# Shaping a Minibinder for a Streptomyces DUF6082 Protein

The target is a DUF6082 family protein from Streptomyces, possibly a single domain of it. The site is mostly helical, mixing leucines and aromatic rings with polar side chains and several arginines.

Target sequence: MSANPDLAKLWTPEDMDVEEYRQLLNANQLICTLSLRDRLGLVRDGQLPFFASVVMNSDVCRRYWARFGELRAQEAEGDERAEHFTDALNRAAHAHSHEPSDAA

Starting minibinder, 78 residues: MSVRERIEEFLEEILAVLAEEFKKMPPMAALTRAQEAVAEFLEEKRPELSEEEIESAYRYLQREITREFERYLRKKRR

In silico complex, binder last:
Amino acid sequence: MSANPDLAKLWTPEDMDVEEYRQLLNANQLICTLSLRDRLGLVRDGQLPFFASVVMNSDVCRRYWARFGELRAQEAEGDERAEHFTDALNRAAHAHSHEPSDAA
Amino acid sequence: MSVRERIEEFLEEILAVLAEEFKKMPPMAALTRAQEAVAEFLEEKRPELSEEEIESAYRYLQREITREFERYLRKKRR
Repeated sequence: MSANPDLAKLWTPEDMDVEEYRQLLNANQLICTLSLRDRLGLVRDGQLPFFASVVMNSDVCRRYWARFGELRAQEAEGDERAEHFTDALNRAAHAHSHEPSDAA
Repeated sequence: MSVRERIEEFLEEILAVLAEEFKKMPPMAALTRAQEAVAEFLEEKRPELSEEEIESAYRYLQREITREFERYLRKKRR
């Protein structure tokens, strides 16, 4: 059953394509890595909006945030550092949706 | 206790917490909470570790937590 395409479907959300689920897991890991670097003070002031913008330039990361961003923001309530981080990602996602479309 | 031993002790604790949280919330949410707990743990260890050691520890802990997540999904399939 390992490596069977039907098996991969069994451990993904019911109405989500297996490949999209894998992409969303990768996006989750990327965003959490940025969160770690931010918590450690490795993201200088002014660089968080830039890195958030880079993250949201990815279609996969935008789809991740559309699905899980509100949950992450709710989990961040009461934690000023986490609130600052999720606010930066929210702003980047919003700014991307209002920009003229990227060159195809 | 060495830093490596503390990392392994933390891993044991977070995996046990993760196993319980998988029962109570969407698995991706539990994974995200575990990953943030890893970040908090490594933040506490920053005075004892170089940036390279912290990133190495993060990759190790992240990999182990992700493996537990995949194990859980396999078991739920049954």

Each round applies swaps to the baseline, the best design so far. All structures and binding effects here are computed estimates that only experiments could confirm.

## Round 1

Problem: What happens when two hydrophobic binder positions become more polar?

Solution: A39D in helix 2 and I54Y in helix 3 are together predicted to be deleterious. Neither the start nor this variant docks convincingly, so contacts cannot explain the loss. The start remains the baseline.

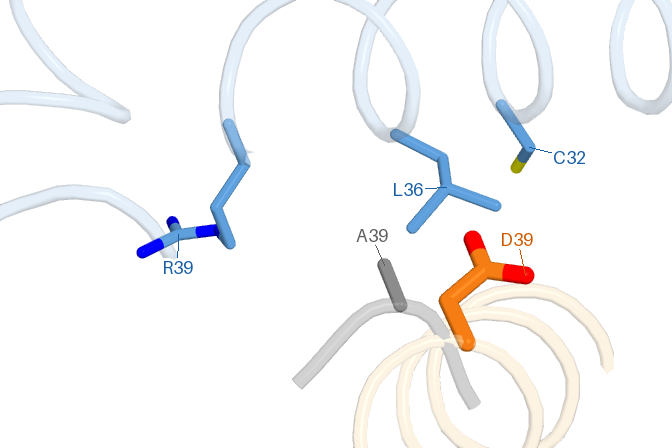
A39D near target Cys32, Leu36 and Arg39, with the old side chain gray, the new one orange and target residues blue. The close-ups each come from a single predicted structure, whose polar contacts are dashed; a bond that most other predictions lack is treated as absent in the text.

## Round 2

Problem: How does the binder respond to three less polar side chains?

Solution: Y58F, T66I and K76A give a predicted gain and enter the baseline. A defined binding mode emerges: in helix 3, Phe58 rests against target Cys32, Thr33 and Leu36, while Ile66 meets target Gln29. Ala76 in helix 4 makes no lasting contact. Shedding a hydroxyl may suit the ring's largely nonpolar surroundings, but no swap is isolated.

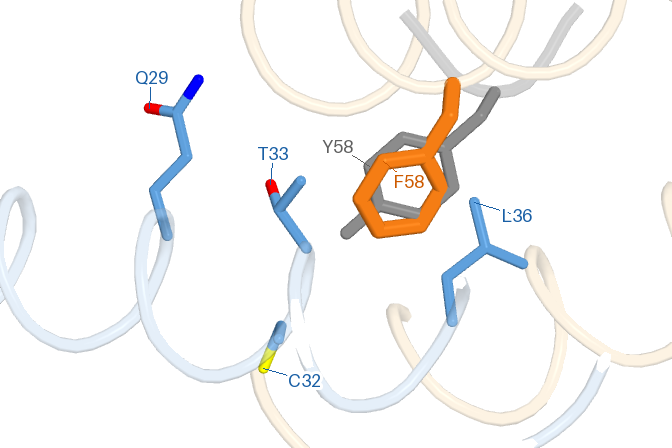
Y58F beside target Gln29, Cys32, Thr33 and Leu36.

## Round 3

Problem: What if two phenylalanines become small residues?

Solution: F22G with F69S is a predicted loss. Binder Phe69 in helix 4 lies against target Tyr21 and Leu25, whereas Phe22 in helix 1 has no consistent partner. The variant cannot be placed reliably, perhaps because serine gives up that packing or glycine loosens its helix.

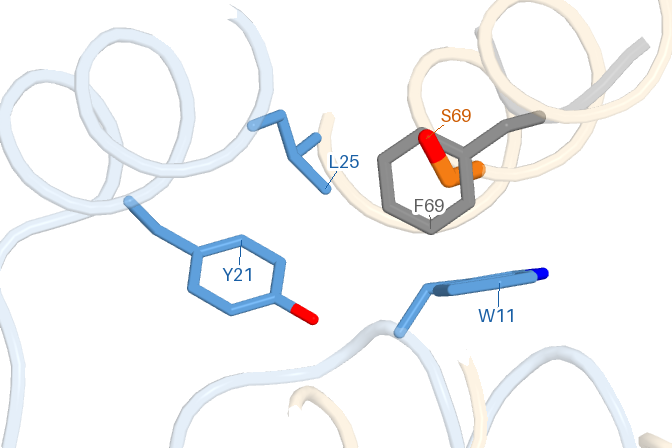
F69S with target Trp11, Tyr21 and Leu25.

## Round 4

Problem: What does aspartate at binder position 39 do alone?

Solution: A39D is predicted to be deleterious. Ala39 only grazes target Leu36 and Arg39, yet replacing it leaves the docking uncertain. Despite the nearby arginine, a charge may be costly so close to the leucine.

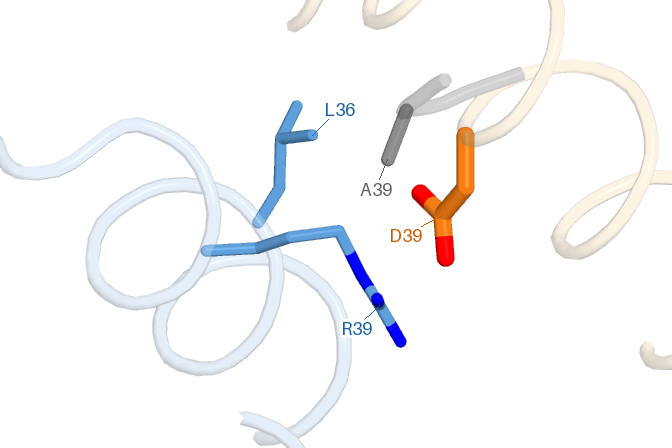
A39D next to target Leu36 and Arg39.

## Round 5

Problem: How do a shorter acid and a smaller hydrophobic residue fare?

Solution: E55D and F69L bring a predicted loss. In the baseline, Glu55 in helix 3 forms a salt bridge with target Arg37, and Phe69 leans on target Tyr21 and Leu25. The variant has no clear placement; reduced reach at either position could be responsible.

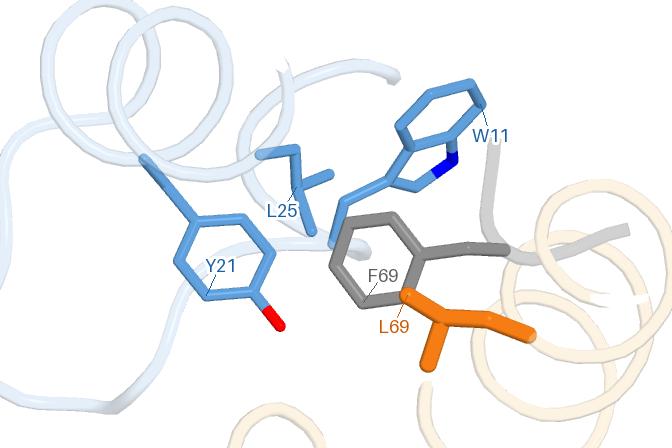
F69L alongside target Trp11, Tyr21 and Leu25.

## Round 6

Problem: What if that shorter acid comes with proline instead?

Solution: E55D with F69P produces a large predicted gain, and both carry forward. Asp55 keeps the salt bridge to target Arg37, while Pro69 gives up the ring's packing and has no stable target contact. Elsewhere, binder Pro27, Glu43 and Ile54 now meet target Pro13, Arg39 and Leu36, respectively.

Only position 69 separates this variant from round 5, so proline accounts for the difference between them. It may reshape the backbone around helix 4, letting other parts settle against the target.

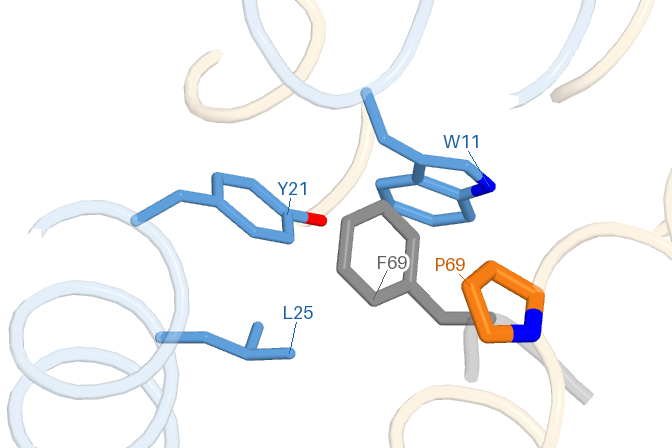
F69P alongside target Trp11, Tyr21 and Leu25.

## Round 7

Problem: What comes of replacing two charges with bulky, uncharged residues?

Solution: R46Y and E51I are predicted to be strongly deleterious. Binder Arg46, in a loop, lies against target Leu40 and hydrogen-bonds to its backbone; Glu51 in helix 3 contacts target Leu42. No dependable binding mode survives, possibly because tyrosine cannot reproduce arginine's hydrogen bond.

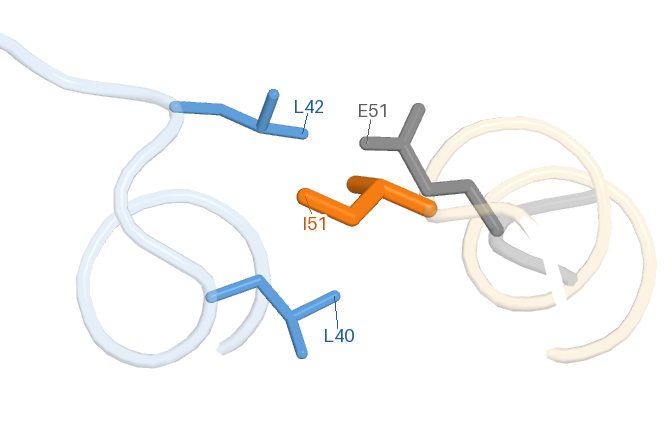
E51I near target Leu40 and Leu42.

## Round 8

Problem: What if one side chain grows while another shrinks?

Solution: L31W plus E51S causes a large predicted loss. Binder Leu31 in helix 2 just brushes target Tyr21 and Leu25, and Glu51 rests on target Leu42. The variant's placement is unresolved. Tryptophan might crowd the interface, or serine might be too short to pack.

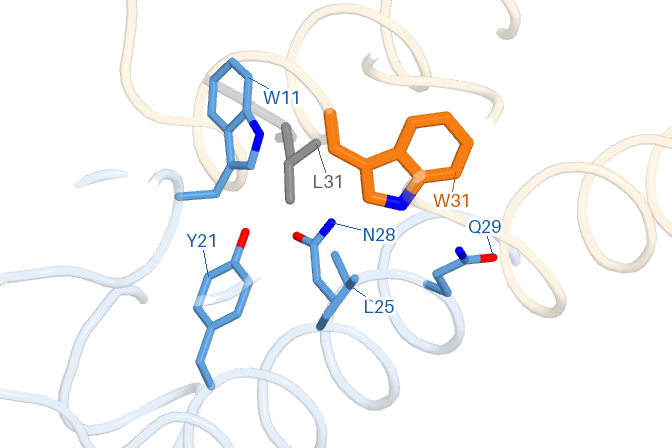
L31W among target Trp11, Tyr21, Leu25, Asn28 and Gln29.

## Round 9

Problem: What follows from removing a methyl group and adding a charge?

Solution: For T32S with L73R, the predicted loss is large. Binder Thr32 in helix 2 hydrogen-bonds to target Asn28 and presses against target Arg72, while Leu73 in helix 4 has no regular partner. Docking becomes unreliable, which could reflect the missing methyl or a disturbed helix 4.

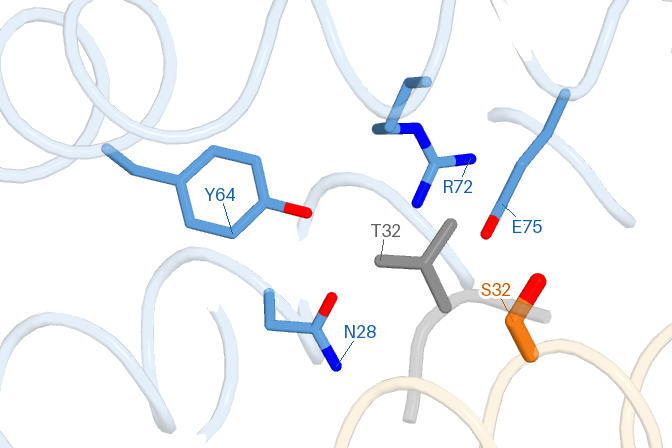
T32S with target Asn28, Tyr64, Arg72 and Glu75.

## Round 10

Problem: How does helix 2 take a tyrosine and an asparagine?

Solution: L31Y and E36N are predicted to be highly deleterious. Binder Leu31 makes only glancing contact, but Glu36 hydrogen-bonds to target Ser35 and forms salt bridges with target Arg39 and Arg72. Neutral asparagine cannot make those bridges, a plausible reason the variant finds no settled position, though tyrosine's bulk may contribute.

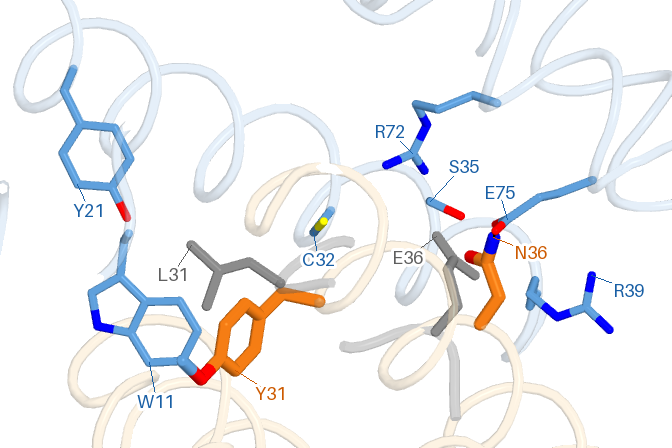
E36N and L31Y with target residues including Tyr21, Ser35, Arg39 and Arg72.

## Round 11

Problem: What does lysine do at binder position 66?

Solution: I66K is predicted to be beneficial and joins the baseline. Ile66 sits against target Leu25 and Gln29; Lys66 keeps the Gln29 contact and adds a hydrogen bond to target Asn26. Binder Ala39 also settles onto target Arg39. Lysine seems to suit this spot because its carbon chain packs while its tip reaches a polar partner.

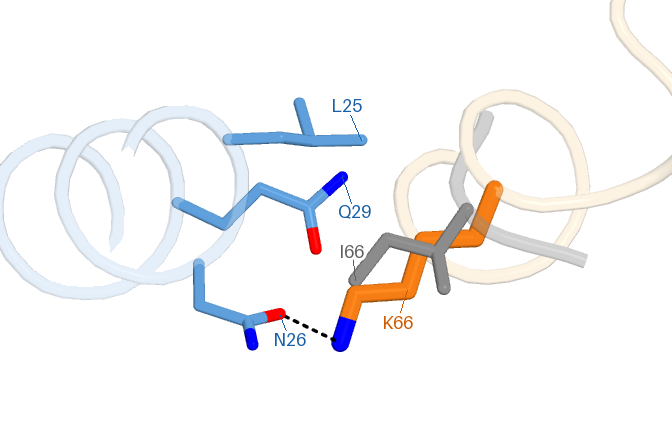
I66K beside target Leu25, Asn26 and Gln29.

## Round 12

Problem: What if isoleucine returns there, with two other swaps?

Solution: T32N, K66I and R77I amount to a large predicted loss. The baseline's Thr32 and Lys66 hydrogen-bond to target Asn28 and Asn26, respectively, while Arg77 in helix 4 has no persistent contact. The variant lacks a credible placement. Undoing round 11 probably contributes, but the effects cannot be separated.

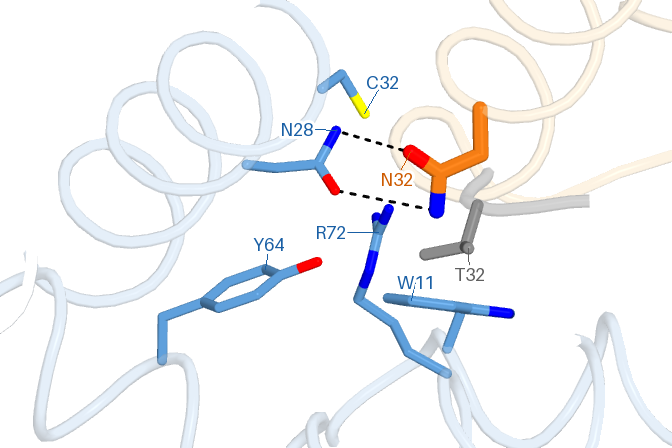
T32N amid target Trp11, Asn28, Cys32, Tyr64 and Arg72.

## Round 13

Problem: How does a histidine combine with an exchange of positive residues?

Solution: L31H with R46K is predicted to be strongly deleterious. Binder Leu31 skims target Tyr21, Leu25 and Asn28, and Arg46 holds the backbone of target Leu40. Docking is now ambiguous. Lysine may lack arginine's hydrogen-bonding geometry, or histidine may fit poorly in leucine's place.

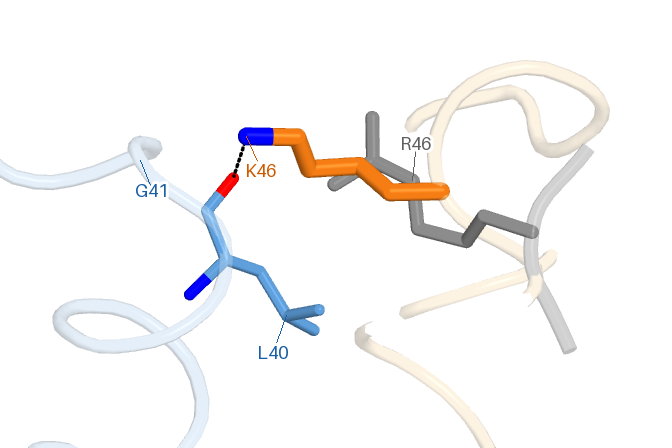
R46K by target Leu40 and Gly41.

## Round 14

Problem: What happens when charges change across three helices?

Solution: A39D, E51R and R77I yield a large predicted loss. Binder Ala39 nestles against target Leu36 and Arg39, Glu51 meets target Leu42, and Arg77 has no firm partner. The variant has no well-defined binding mode. Round 4 makes Asp39 a suspect without clearing the others.

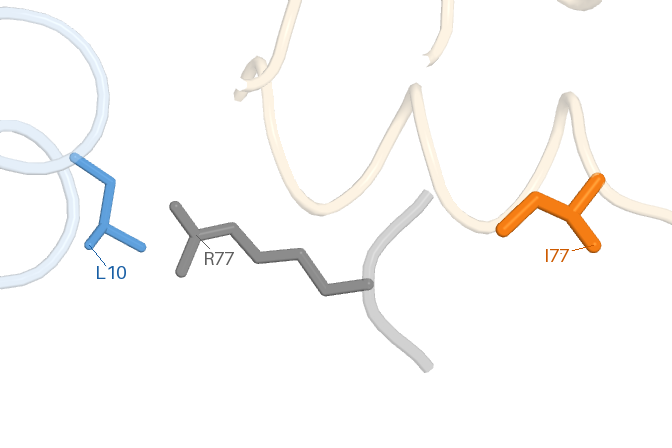
R77I near target Leu10, with the variant overlaid on the earlier design's pose.

## Round 15

Problem: What do an amide and two positive side chains bring?

Solution: T32N, E51R and P69K are predicted to be highly deleterious. Asn32 keeps threonine's hydrogen bond to target Asn28 but not its packing against Arg72. Arg51 only brushes target Leu42, and Lys69 trades proline's current contact with target Trp11 for Leu25 and a hydrogen bond to Asn26.

The binder shifts. Its Pro26 reaches target Ala8 and Thr12, its Ala29 moves from target Leu71 to Trp11, and its Pro27 and Gln35 release target Trp11 and Asn28, respectively. The new contacts apparently do not make up for the old.

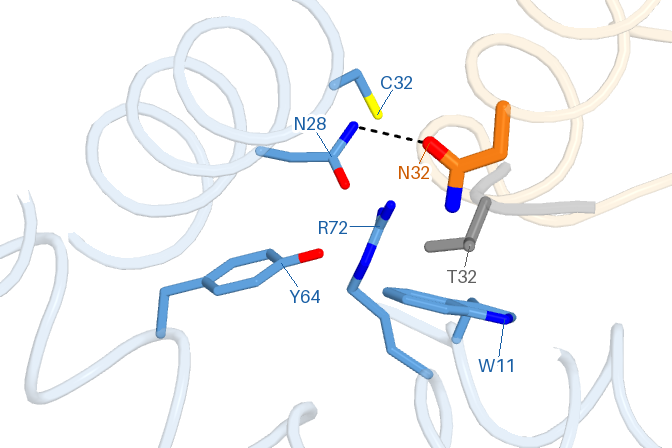
T32N with target Trp11, Asn28, Cys32, Tyr64 and Arg72.

## Round 16

Problem: What if a glutamate keeps its size but becomes neutral?

Solution: E43Q alone gives a large predicted loss. Binder Glu43 in helix 2 lies along target Arg39 and Leu40, forming a salt bridge with the arginine. With glutamine, no convincing placement remains, suggesting that the charge itself matters.

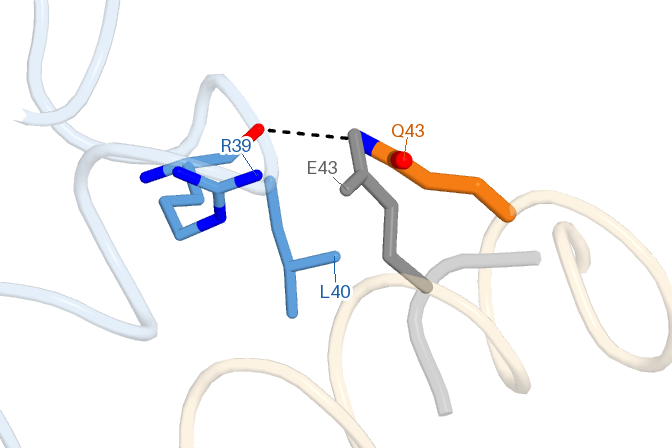
E43Q beside target Arg39 and Leu40.

## What this target wants

The best design is the round 11 baseline, a large predicted gain over the start. It carries E55D, Y58F, T66K, F69P and K76A.

Final sequence: MSVRERIEEFLEEILAVLAEEFKKMPPMAALTRAQEAVAEFLEEKRPELSEEEIDSAFRYLQREIKREPERYLRKARR

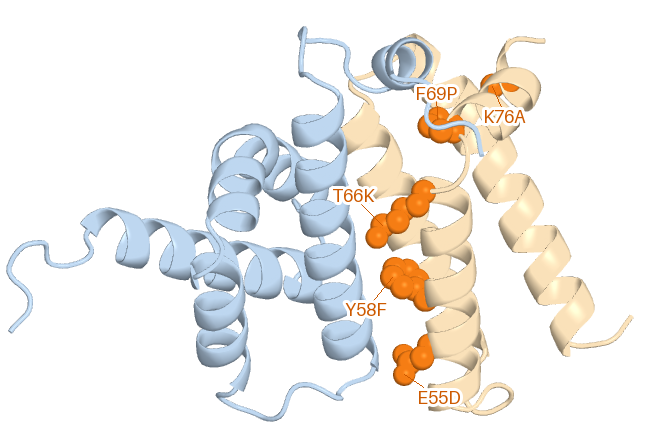
The final complex, with the target pale blue, the binder pale orange and side chains that differ from the start as orange spheres.

The predictions favor acids facing the target's arginines: binder Glu36 toward Arg39 and Arg72, Glu43 toward Arg39, and Asp55 toward Arg37. The evidence is cleanest for Glu43.

Hydrophobic packing accompanies these charges. Binder Phe58 and Ile54 cover target Leu36, with small Ala39 alongside. Binder Met28, never swapped, sits among target Tyr21, Leu24, Leu25, Tyr64 and Phe68. Binder Phe22, Pro27, Pro69 and Leu73 gather around target Trp11, and proline is the favored residue tried at 69.

The modelled interface also favors side chains that both pack and hydrogen-bond: binder Thr32 and Gln35 bond to target Asn28, Arg46 to the Leu40 backbone, Gln62 to Gln29 and Thr33, and Lys66 to Asn26.

The predictions argue most directly against aspartate at binder position 39 and neutralizing Glu43. They also disfavor rings at 31 and replacing Thr32, Glu36, Arg46 or Glu51, although those swaps appear only in combinations, so their individual costs remain uncertain.